# Antibody Fv design against the Elf-5 PNT domain

A tryptophan on a helix marked this site on the PNT domain of bovine ETS-related transcription factor Elf-5, with a lysine and an arginine about a turn away.

Target sequence: YPAFEHQTACDSYWTSVHPEYWTKRHVWEWLQFCCDQYKLDANCISFCHFNISGLQLCGMTQEEFMEAAGVCGEYLYFILQSIRSQG

Starting Fv: VH: QVQLQQSGPRLVRPSQTLSLTCAISGDSITKEFISWSWIRQSPSRGLEWLGRTLYFRQWRDDYAVSVKSRITVNPDTSRNQFTLQLNSVTPEDTALYYCARIPVDYEDEDYNSDYWGQGTLVTVSS VL: QSALTQPASVSGSPGQSITISCTGTSSDVRNLDDVSWYQQHPDKAPKVLLYEVSKRASGVSSRFSGSKSGNTASLTISGLQAEDQADYHCSSPARKEAEVFGGGTKLTVL

A model of the two together, with the target as the first chain:
Amino acid sequence: YPAFEHQTACDSYWTSVHPEYWTKRHVWEWLQFCCDQYKLDANCISFCHFNISGLQLCGMTQEEFMEAAGVCGEYLYFILQSIRSQG
Amino acid sequence: QVQLQQSGPRLVRPSQTLSLTCAISGDSITKEFISWSWIRQSPSRGLEWLGRTLYFRQWRDDYAVSVKSRITVNPDTSRNQFTLQLNSVTPEDTALYYCARIPVDYEDEDYNSDYWGQGTLVTVSS
Amino acid sequence: QSALTQPASVSGSPGQSITISCTGTSSDVRNLDDVSWYQQHPDKAPKVLLYEVSKRASGVSSRFSGSKSGNTASLTISGLQAEDQADYHCSSPARKEAEVFGGGTKLTVL
């Protein structure tokens, strides 16, 4: 009866949490996921600008995303808005 | 129990490189979401964050703007330690230097505290 | 000079409540939603008390509480005790740096 215990680490993973409730770890895991899935250059992202909660992340403007993540910031902003609109 | 033990010279001449080492016991330097940090303290400027290295999928470095051109923080995974290099020091770099283990997120029980080294008073003087 | 301004000193008597402020003075200090507070006794390293404005670190007494309003975060110590006499430092992420510290506040318990 292997409920996929490793898979259900979703309680500690960003996909199971609404963005405004993400922890700082969820935010960083989400950023890395976006880089992996959308071929974004992780070196463009200033992770120190994203040492923040999901609530703070959701309050960022598109320009703040671009300041923190350069050319990747526009994509990150719109990916986040897409996730937020699904809930 | 996590402990940080600092080592390095206490007297450095102006224009030289200040090098300090922080040895970690009770934890791994590759533990994710931990800022392995250098912070200094002086009477005139209080606590001053200098920089850190952090492992998350890759090593990530961040440095204070005031020292960014002169500082390097290097992890050494084989010795489970990290170092501070501060180039071209002046008397204004005289301070009590701390290394610290600072979690990105204190919510996890495994990351429920910060840990600091004992401090090293470094004097930059001719 | 610091992007975070704290009073140089505060004082109180045993049993009182006191509040130490931390005010962002620069656009480089993003919202004070992620302020930490550190306690430092003489000749000791700092130790975290609060993180994310109001969350207490493990083992920290409920006498320590945090809040923010506008661009000012506050540490409140209720039921003041002699052992609370220490330096208190606030910190926050900044625009270009993972961390910046306030100038520190010396708390004297009279």

Every structure and every effect on binding described here came from computation, not experiment. Numbering runs sequentially along each chain, and residues without a heavy-chain or light-chain label belong to the target.

At the start, that tryptophan, Trp28, lay against heavy-chain Phe33, Leu54 and Phe56. Nearby, Lys24 paired with light-chain Asp34, and Arg25 with heavy-chain Asp108. Each candidate was built on the incumbent, the best design so far, and its changes were carried forward only if it replaced that design.

## 1. Heavy-chain 52 and 54

With leucine in place of heavy-chain Arg52 and tyrosine in place of heavy-chain Leu54, the predicted binding outlook was neutral. Both new CDR-H2 side chains reached Phe47, and the tyrosine kept the contact with Trp28. However, heavy-chain Phe56 and Arg60 left Phe47, suggesting that packing was merely redistributed. The incumbent stayed.

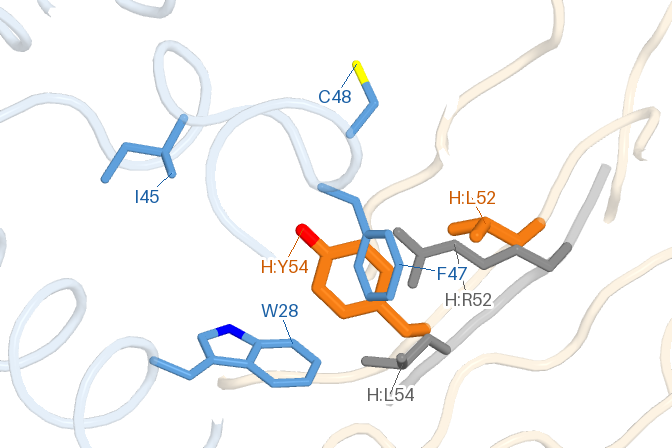
Heavy-chain Leu52 and Tyr54 near Trp28 and Phe47, with old side chains gray, new ones orange and target residues blue. These views use one predicted model apiece and draw its polar contacts as dashes; the text follows the consensus of the predictions, so the two can differ.

## 2. Heavy-chain 57 and light-chain 33

Leucine in place of heavy-chain Arg57, with asparagine in place of light-chain Asp33, seemed to diminish predicted affinity. The leucine still touched Gln32 but could not replace arginine's salt bridge to Asp36, while the light-chain contact shifted from Gln56 to Leu55. The lost charge pair was a plausible cause, though neither change was tested alone.

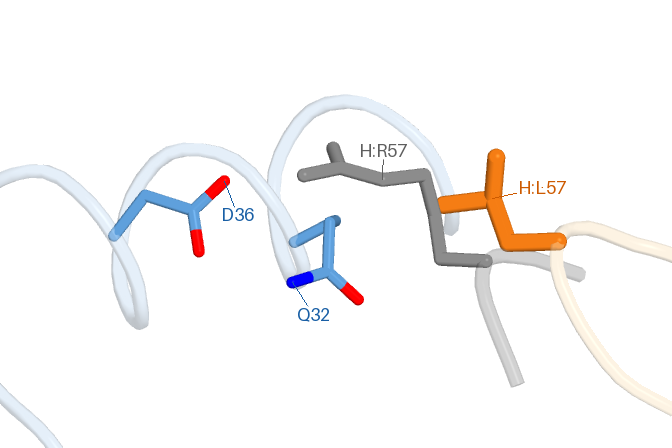
Leucine in place of heavy-chain Arg57, beside Gln32 and Asp36.

## 3. Heavy-chain 33 and light-chain 30

The short version for aspartate in place of heavy-chain Phe33 and phenylalanine in place of light-chain Arg30: much worse predicted binding. The original ring had rested on Arg25 and Trp28, and the arginine had paired with Glu64. No reliable complex emerged, so any penalty for putting a charge beside Trp28 remained an inference.

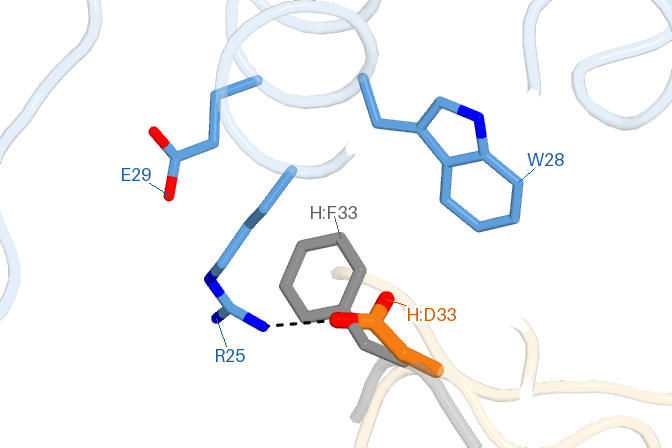
Aspartate in place of heavy-chain Phe33, with Arg25, Trp28 and Glu29.

## 4. Light-chain 33 and 34

For alanine in place of light-chain Asp33 and glycine in place of light-chain Asp34, the computed outlook was negative. Trimming these CDR-L1 side chains left only a glancing contact with Gln56 and removed the salt bridge to Lys24. The lysine probably needed its acidic partner, although the heavy chain also lost its bridge to Asp36.

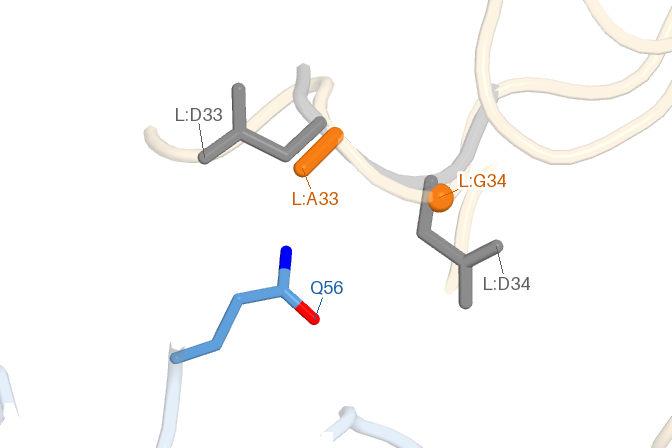
Light-chain Ala33 and Gly34 near Gln56, with the old binder overlaid on the new pose.

## 5. Light-chain 52 and 95

Tryptophan in place of light-chain Glu52, with glycine in place of light-chain Arg95, appeared to enhance modelled affinity. The CDR-L2 glutamate had made no lasting contact, whereas the indole lay against Lys24 and Ser53, perhaps covering the lysine's hydrocarbon stem. The glycine gave up bonds to His49 and Glu67, but its CDR-L3 neighbours settled against His49 and Asn51. The pair became the incumbent, with the credit unresolved.

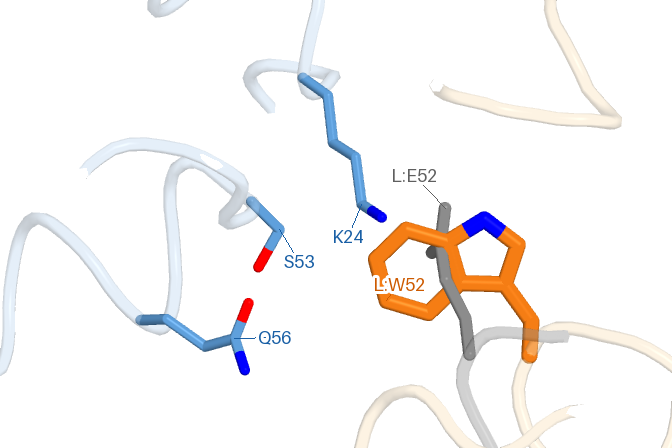
Tryptophan in place of light-chain Glu52, with Lys24, Ser53 and Gln56.

## 6. Heavy-chain 105 and light-chain 34

In brief, tryptophan in place of heavy-chain Asp105 and glutamine in place of light-chain Asp34 gave far worse predicted binding. Both aspartates had met Lys24, the first through packing and the second through a salt bridge. The candidate could not be placed confidently, possibly because of added bulk or lost negative charge around the lysine.

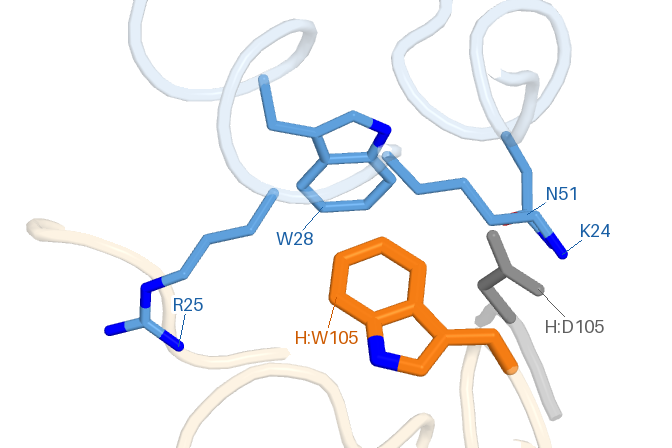
Heavy-chain Trp105 with Lys24, Arg25 and Trp28, with the old binder overlaid on the new pose.

## 7. Heavy-chain 56 and light-chain 95

With serine in place of both heavy-chain Phe56 and light-chain Gly95, the predicted outlook was strongly negative. The phenylalanine had spanned Trp28, Glu29 and Phe47, while the glycine had only brushed Cys48 and His49. Losing the aromatic cover seemed the likelier cause, but there was no dependable pose to inspect.

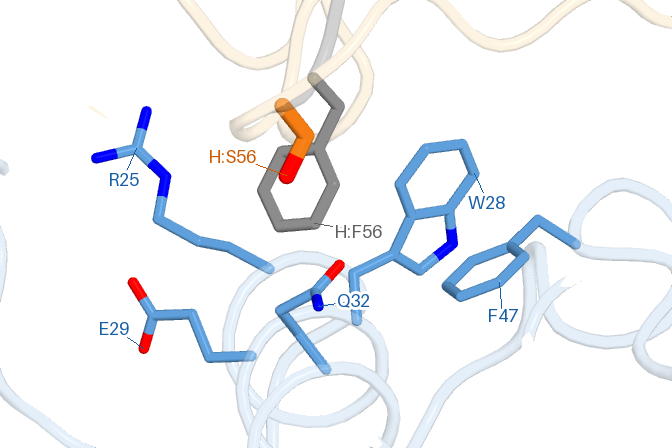
Serine in place of heavy-chain Phe56, with Trp28, Glu29 and Phe47.

## 8. Heavy-chain 60 and light-chain 96

Tyrosine in place of heavy-chain Arg60, with serine in place of light-chain Lys96, seemed to raise computed affinity. The tyrosine preserved arginine's hydrogen bond to Gln32 and contact with Phe47, and also reached Trp28. A ring with a polar tip plausibly suited this aromatic patch and its amide edge. The serine only grazed His49, where the lysine had packed. Both changes entered the incumbent.

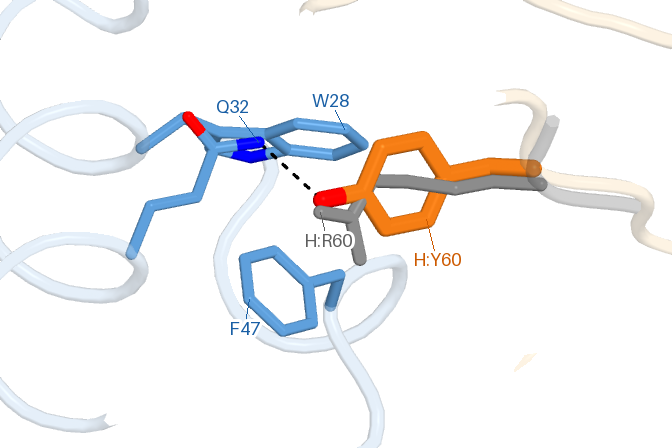
Tyrosine in place of heavy-chain Arg60, with Trp28, Gln32 and Phe47.

## 9. Heavy-chain 33 and light-chain 52

The short version for tyrosine in place of heavy-chain Phe33 and glutamate in place of light-chain Trp52: much weaker expected binding. The tyrosine gained a hydrogen bond to Glu29 but left Lys24, and the glutamate touched Lys24 without reaching Ser53. Heavy-chain Glu32 also lost its salt bridge to Arg25. The new bond apparently could not offset these losses, and either change may have been responsible.

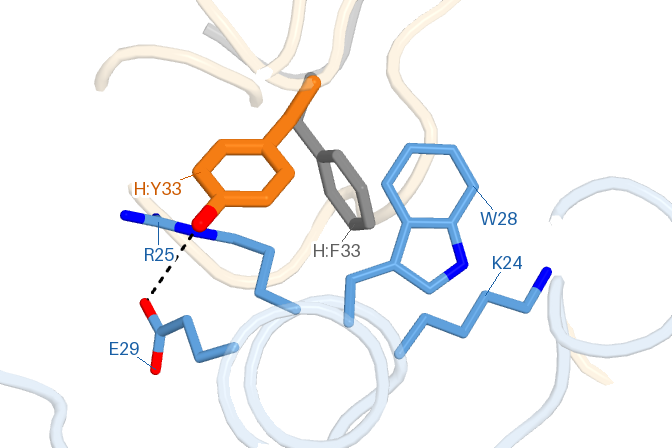
Tyrosine in place of heavy-chain Phe33, with Lys24, Arg25, Trp28 and Glu29.

## 10. Heavy-chain 58

For glutamate in place of heavy-chain Gln58, the modelled outlook was neutral. Neither side chain held a steady contact with the target, which probably explained why the added charge mattered little. The incumbent kept its glutamine.

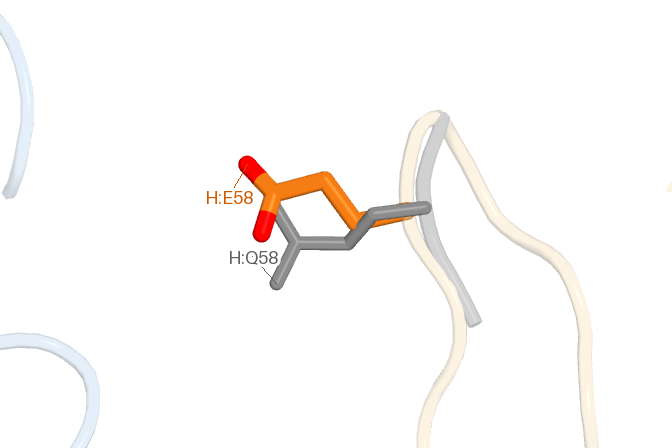
Glutamate in place of heavy-chain Gln58, with no target residue close enough to draw.

## 11. Heavy-chain 108 and light-chain 93

Glutamate in place of heavy-chain Asp108, with leucine in place of light-chain Pro93, appeared to lower predicted affinity. The longer acid kept the salt bridge to Arg25, and the leucine met Asn51 more fully, so the local contacts did not explain the decline. Elsewhere, heavy-chain Asp105 and light-chain Trp52 stopped packing against Lys24, which may have mattered more.

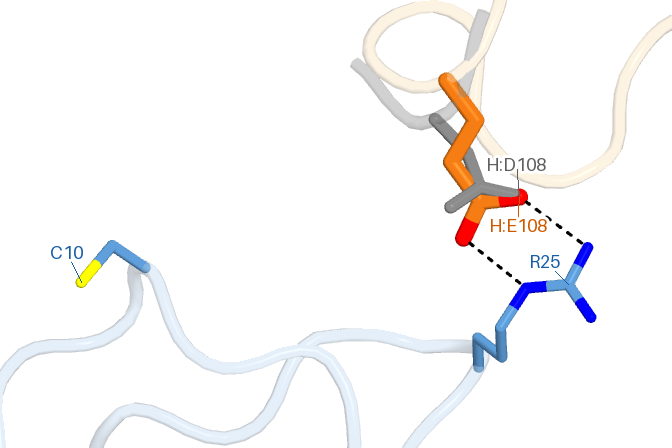
Glutamate in place of heavy-chain Asp108, with Cys10 and Arg25.

## 12. Light-chain 54

In short, asparagine in place of light-chain Ser54 left predicted binding about the same. This CDR-L2 position made no persistent contact with either side chain. Heavy-chain Arg57 lost its bridge to Asp36 while CDR-L1 picked up Met60 and Gln56, perhaps an even trade. The change was not kept.

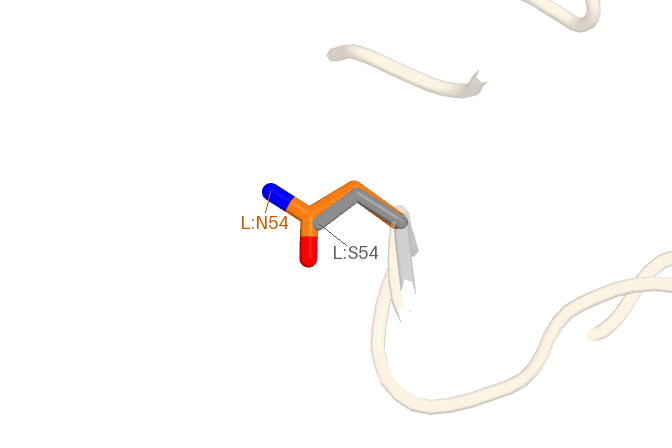
Asparagine in place of light-chain Ser54, with no target residue within drawing range.

## 13. Heavy-chain 60 and light-chain 52

With phenylalanine in place of heavy-chain Tyr60 and aspartate in place of light-chain Trp52, the computed outlook was negative. The phenylalanine still met Trp28 and Phe47 but had no hydroxyl for Gln32. The aspartate exchanged the indole's packing for a salt bridge to Lys24, which apparently did not repay the combined losses.

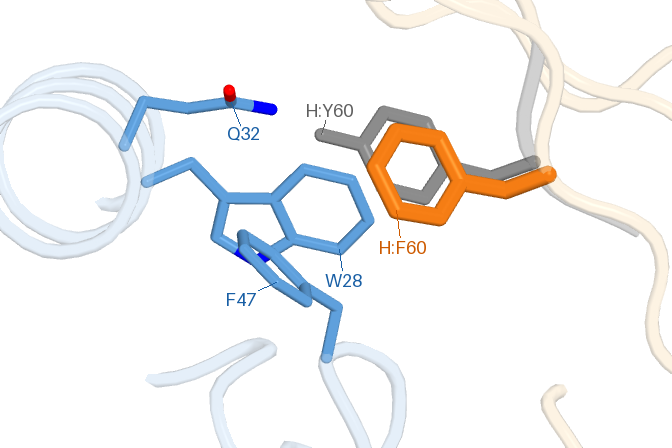
Phenylalanine in place of heavy-chain Tyr60, with Trp28, Gln32 and Phe47.

## 14. Light-chain 34 and 52

Tryptophan in place of light-chain Asp34, with threonine in place of light-chain Trp52, seemed to diminish modelled affinity sharply. Together they removed both the acid and the ring that had flanked Lys24. No trustworthy pose resulted, so crowding by the new tryptophan could not be separated from those losses.

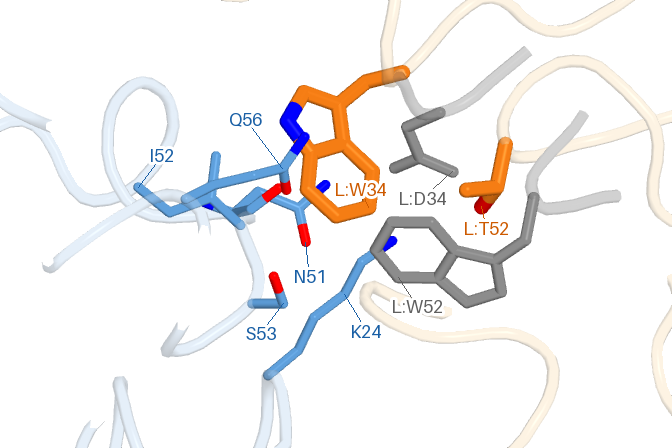
Light-chain Trp34 and Thr52, with Lys24, Asn51 and Ser53.

## 15. Heavy-chain 60

The short version for asparagine in place of heavy-chain Tyr60: worse predicted binding. The smaller amide still touched Trp28 but lost Phe47 and the hydrogen bond to Gln32. As a lone change, it supported the tyrosine's own contribution, probably through its reach and aromatic surface.

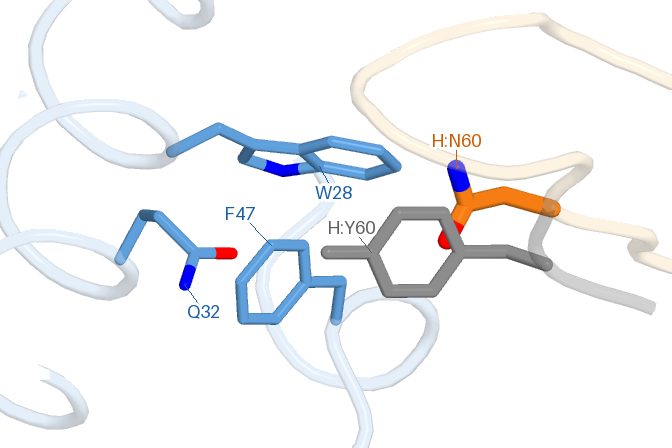
Asparagine in place of heavy-chain Tyr60, with Trp28, Gln32 and Phe47.

## 16. Heavy-chain 60 and light-chain 30

For arginine in place of heavy-chain Tyr60 and glycine in place of light-chain Arg30, the predicted outlook was negative. The restored arginine held Gln32 and Phe47 but not Trp28, while the glycine removed a faint contact with Ile52. This fitted a preference for a ring against Trp28, although glycine may also have loosened CDR-L1.

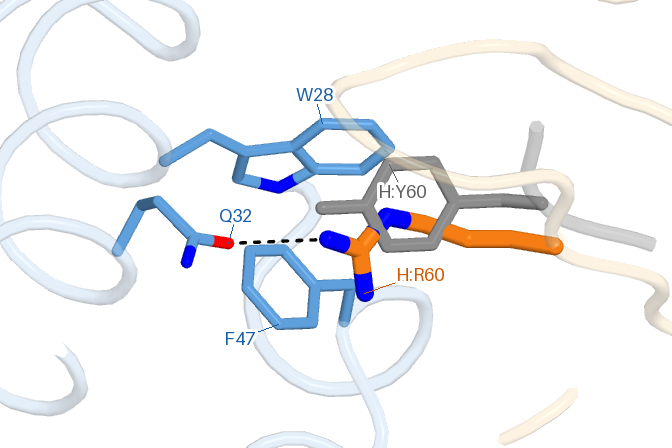
Arginine in place of heavy-chain Tyr60, with Trp28, Gln32 and Phe47.

## 17. Light-chain 52

Tyrosine in place of light-chain Trp52 seemed to enhance predicted affinity slightly. The smaller ring stayed against Lys24 and let go of Ser53, suggesting that covering the lysine was the important part. The contacts did not explain the small gain. This candidate became the incumbent.

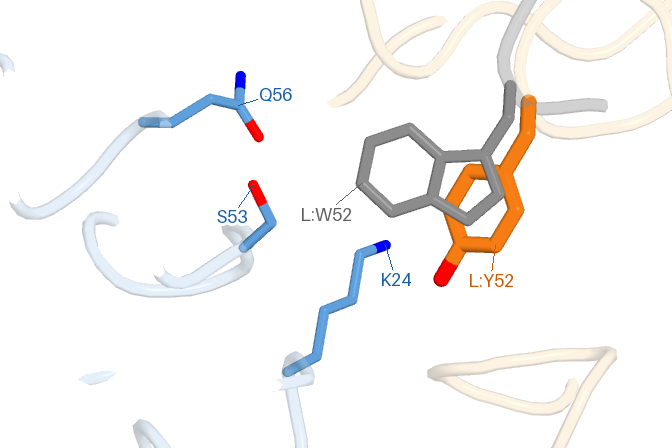
Tyrosine in place of light-chain Trp52, with Lys24, Ser53 and Gln56.

## 18. Heavy-chain 104 and light-chain 33

In brief, aspartate in place of heavy-chain Val104 and glutamine in place of light-chain Asp33 gave better computed binding. The CDR-H3 aspartate retained a backbone hydrogen bond to Lys24 and added a hydrogen bond to Asn51, which valine's side chain could not offer. The longer glutamine turned a marginal contact with Gln56 into packing and a hydrogen bond. Either could have supplied the gain, and both were kept.

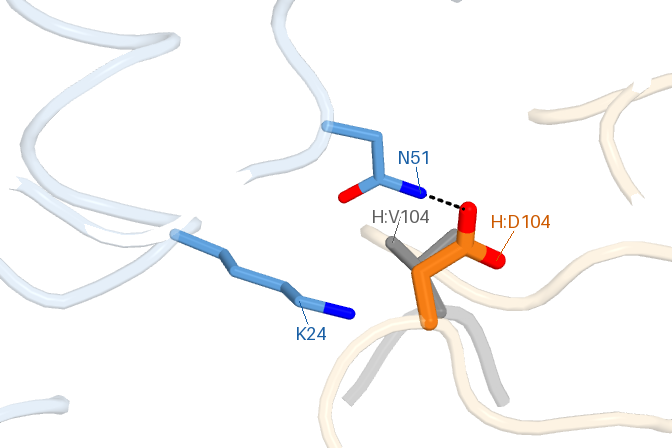
Aspartate in place of heavy-chain Val104, with Lys24 and Asn51.

## The resulting design and the site's preferences

Candidate 18 was the best overall, with a confidently modelled interface and far better predicted binding than the start. It carried heavy-chain Tyr60 and Asp104, and light-chain Gln33, Tyr52, Gly95 and Ser96.

Final Fv: VH: QVQLQQSGPRLVRPSQTLSLTCAISGDSITKEFISWSWIRQSPSRGLEWLGRTLYFRQWYDDYAVSVKSRITVNPDTSRNQFTLQLNSVTPEDTALYYCARIPDDYEDEDYNSDYWGQGTLVTVSS VL: QSALTQPASVSGSPGQSITISCTGTSSDVRNLQDVSWYQQHPDKAPKVLLYYVSKRASGVSSRFSGSKSGNTASLTISGLQAEDQADYHCSSPAGSEAEVFGGGTKLTVL

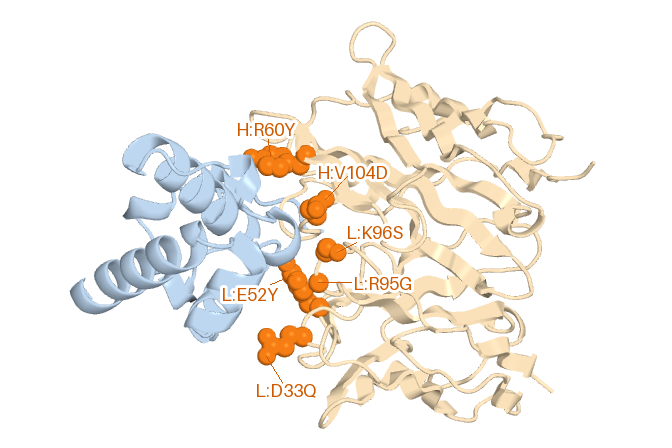
The final complex, with the target pale blue, the binder pale orange and side chains that differ from the start as orange spheres.

The predictions favored aromatic cover around Trp28, supplied by heavy-chain Phe33, Phe56 and Tyr60. The tyrosine had the most direct support, combining contact with Trp28 and Phe47 with a hydrogen bond to Gln32. At Lys24 they favored an acid at light-chain 34 alongside a ring at light-chain 52, where tyrosine narrowly led tryptophan.

Around this core, the preferred design offered hydrogen-bonding partners to Asn51 and Gln56 through heavy-chain Asp104 and light-chain Gln33. It also matched charges, setting heavy-chain Glu32 and Asp108 against Arg25, heavy-chain Arg57 against Asp36, and light-chain Arg30 against Glu64.

The predictions argued against replacing the core rings with small or charged residues, or stripping the acids from around Lys24. Conservative changes at heavy-chain 58 and light-chain 54 made little difference. Most other changes came in pairs, so their individual contributions remained inferences.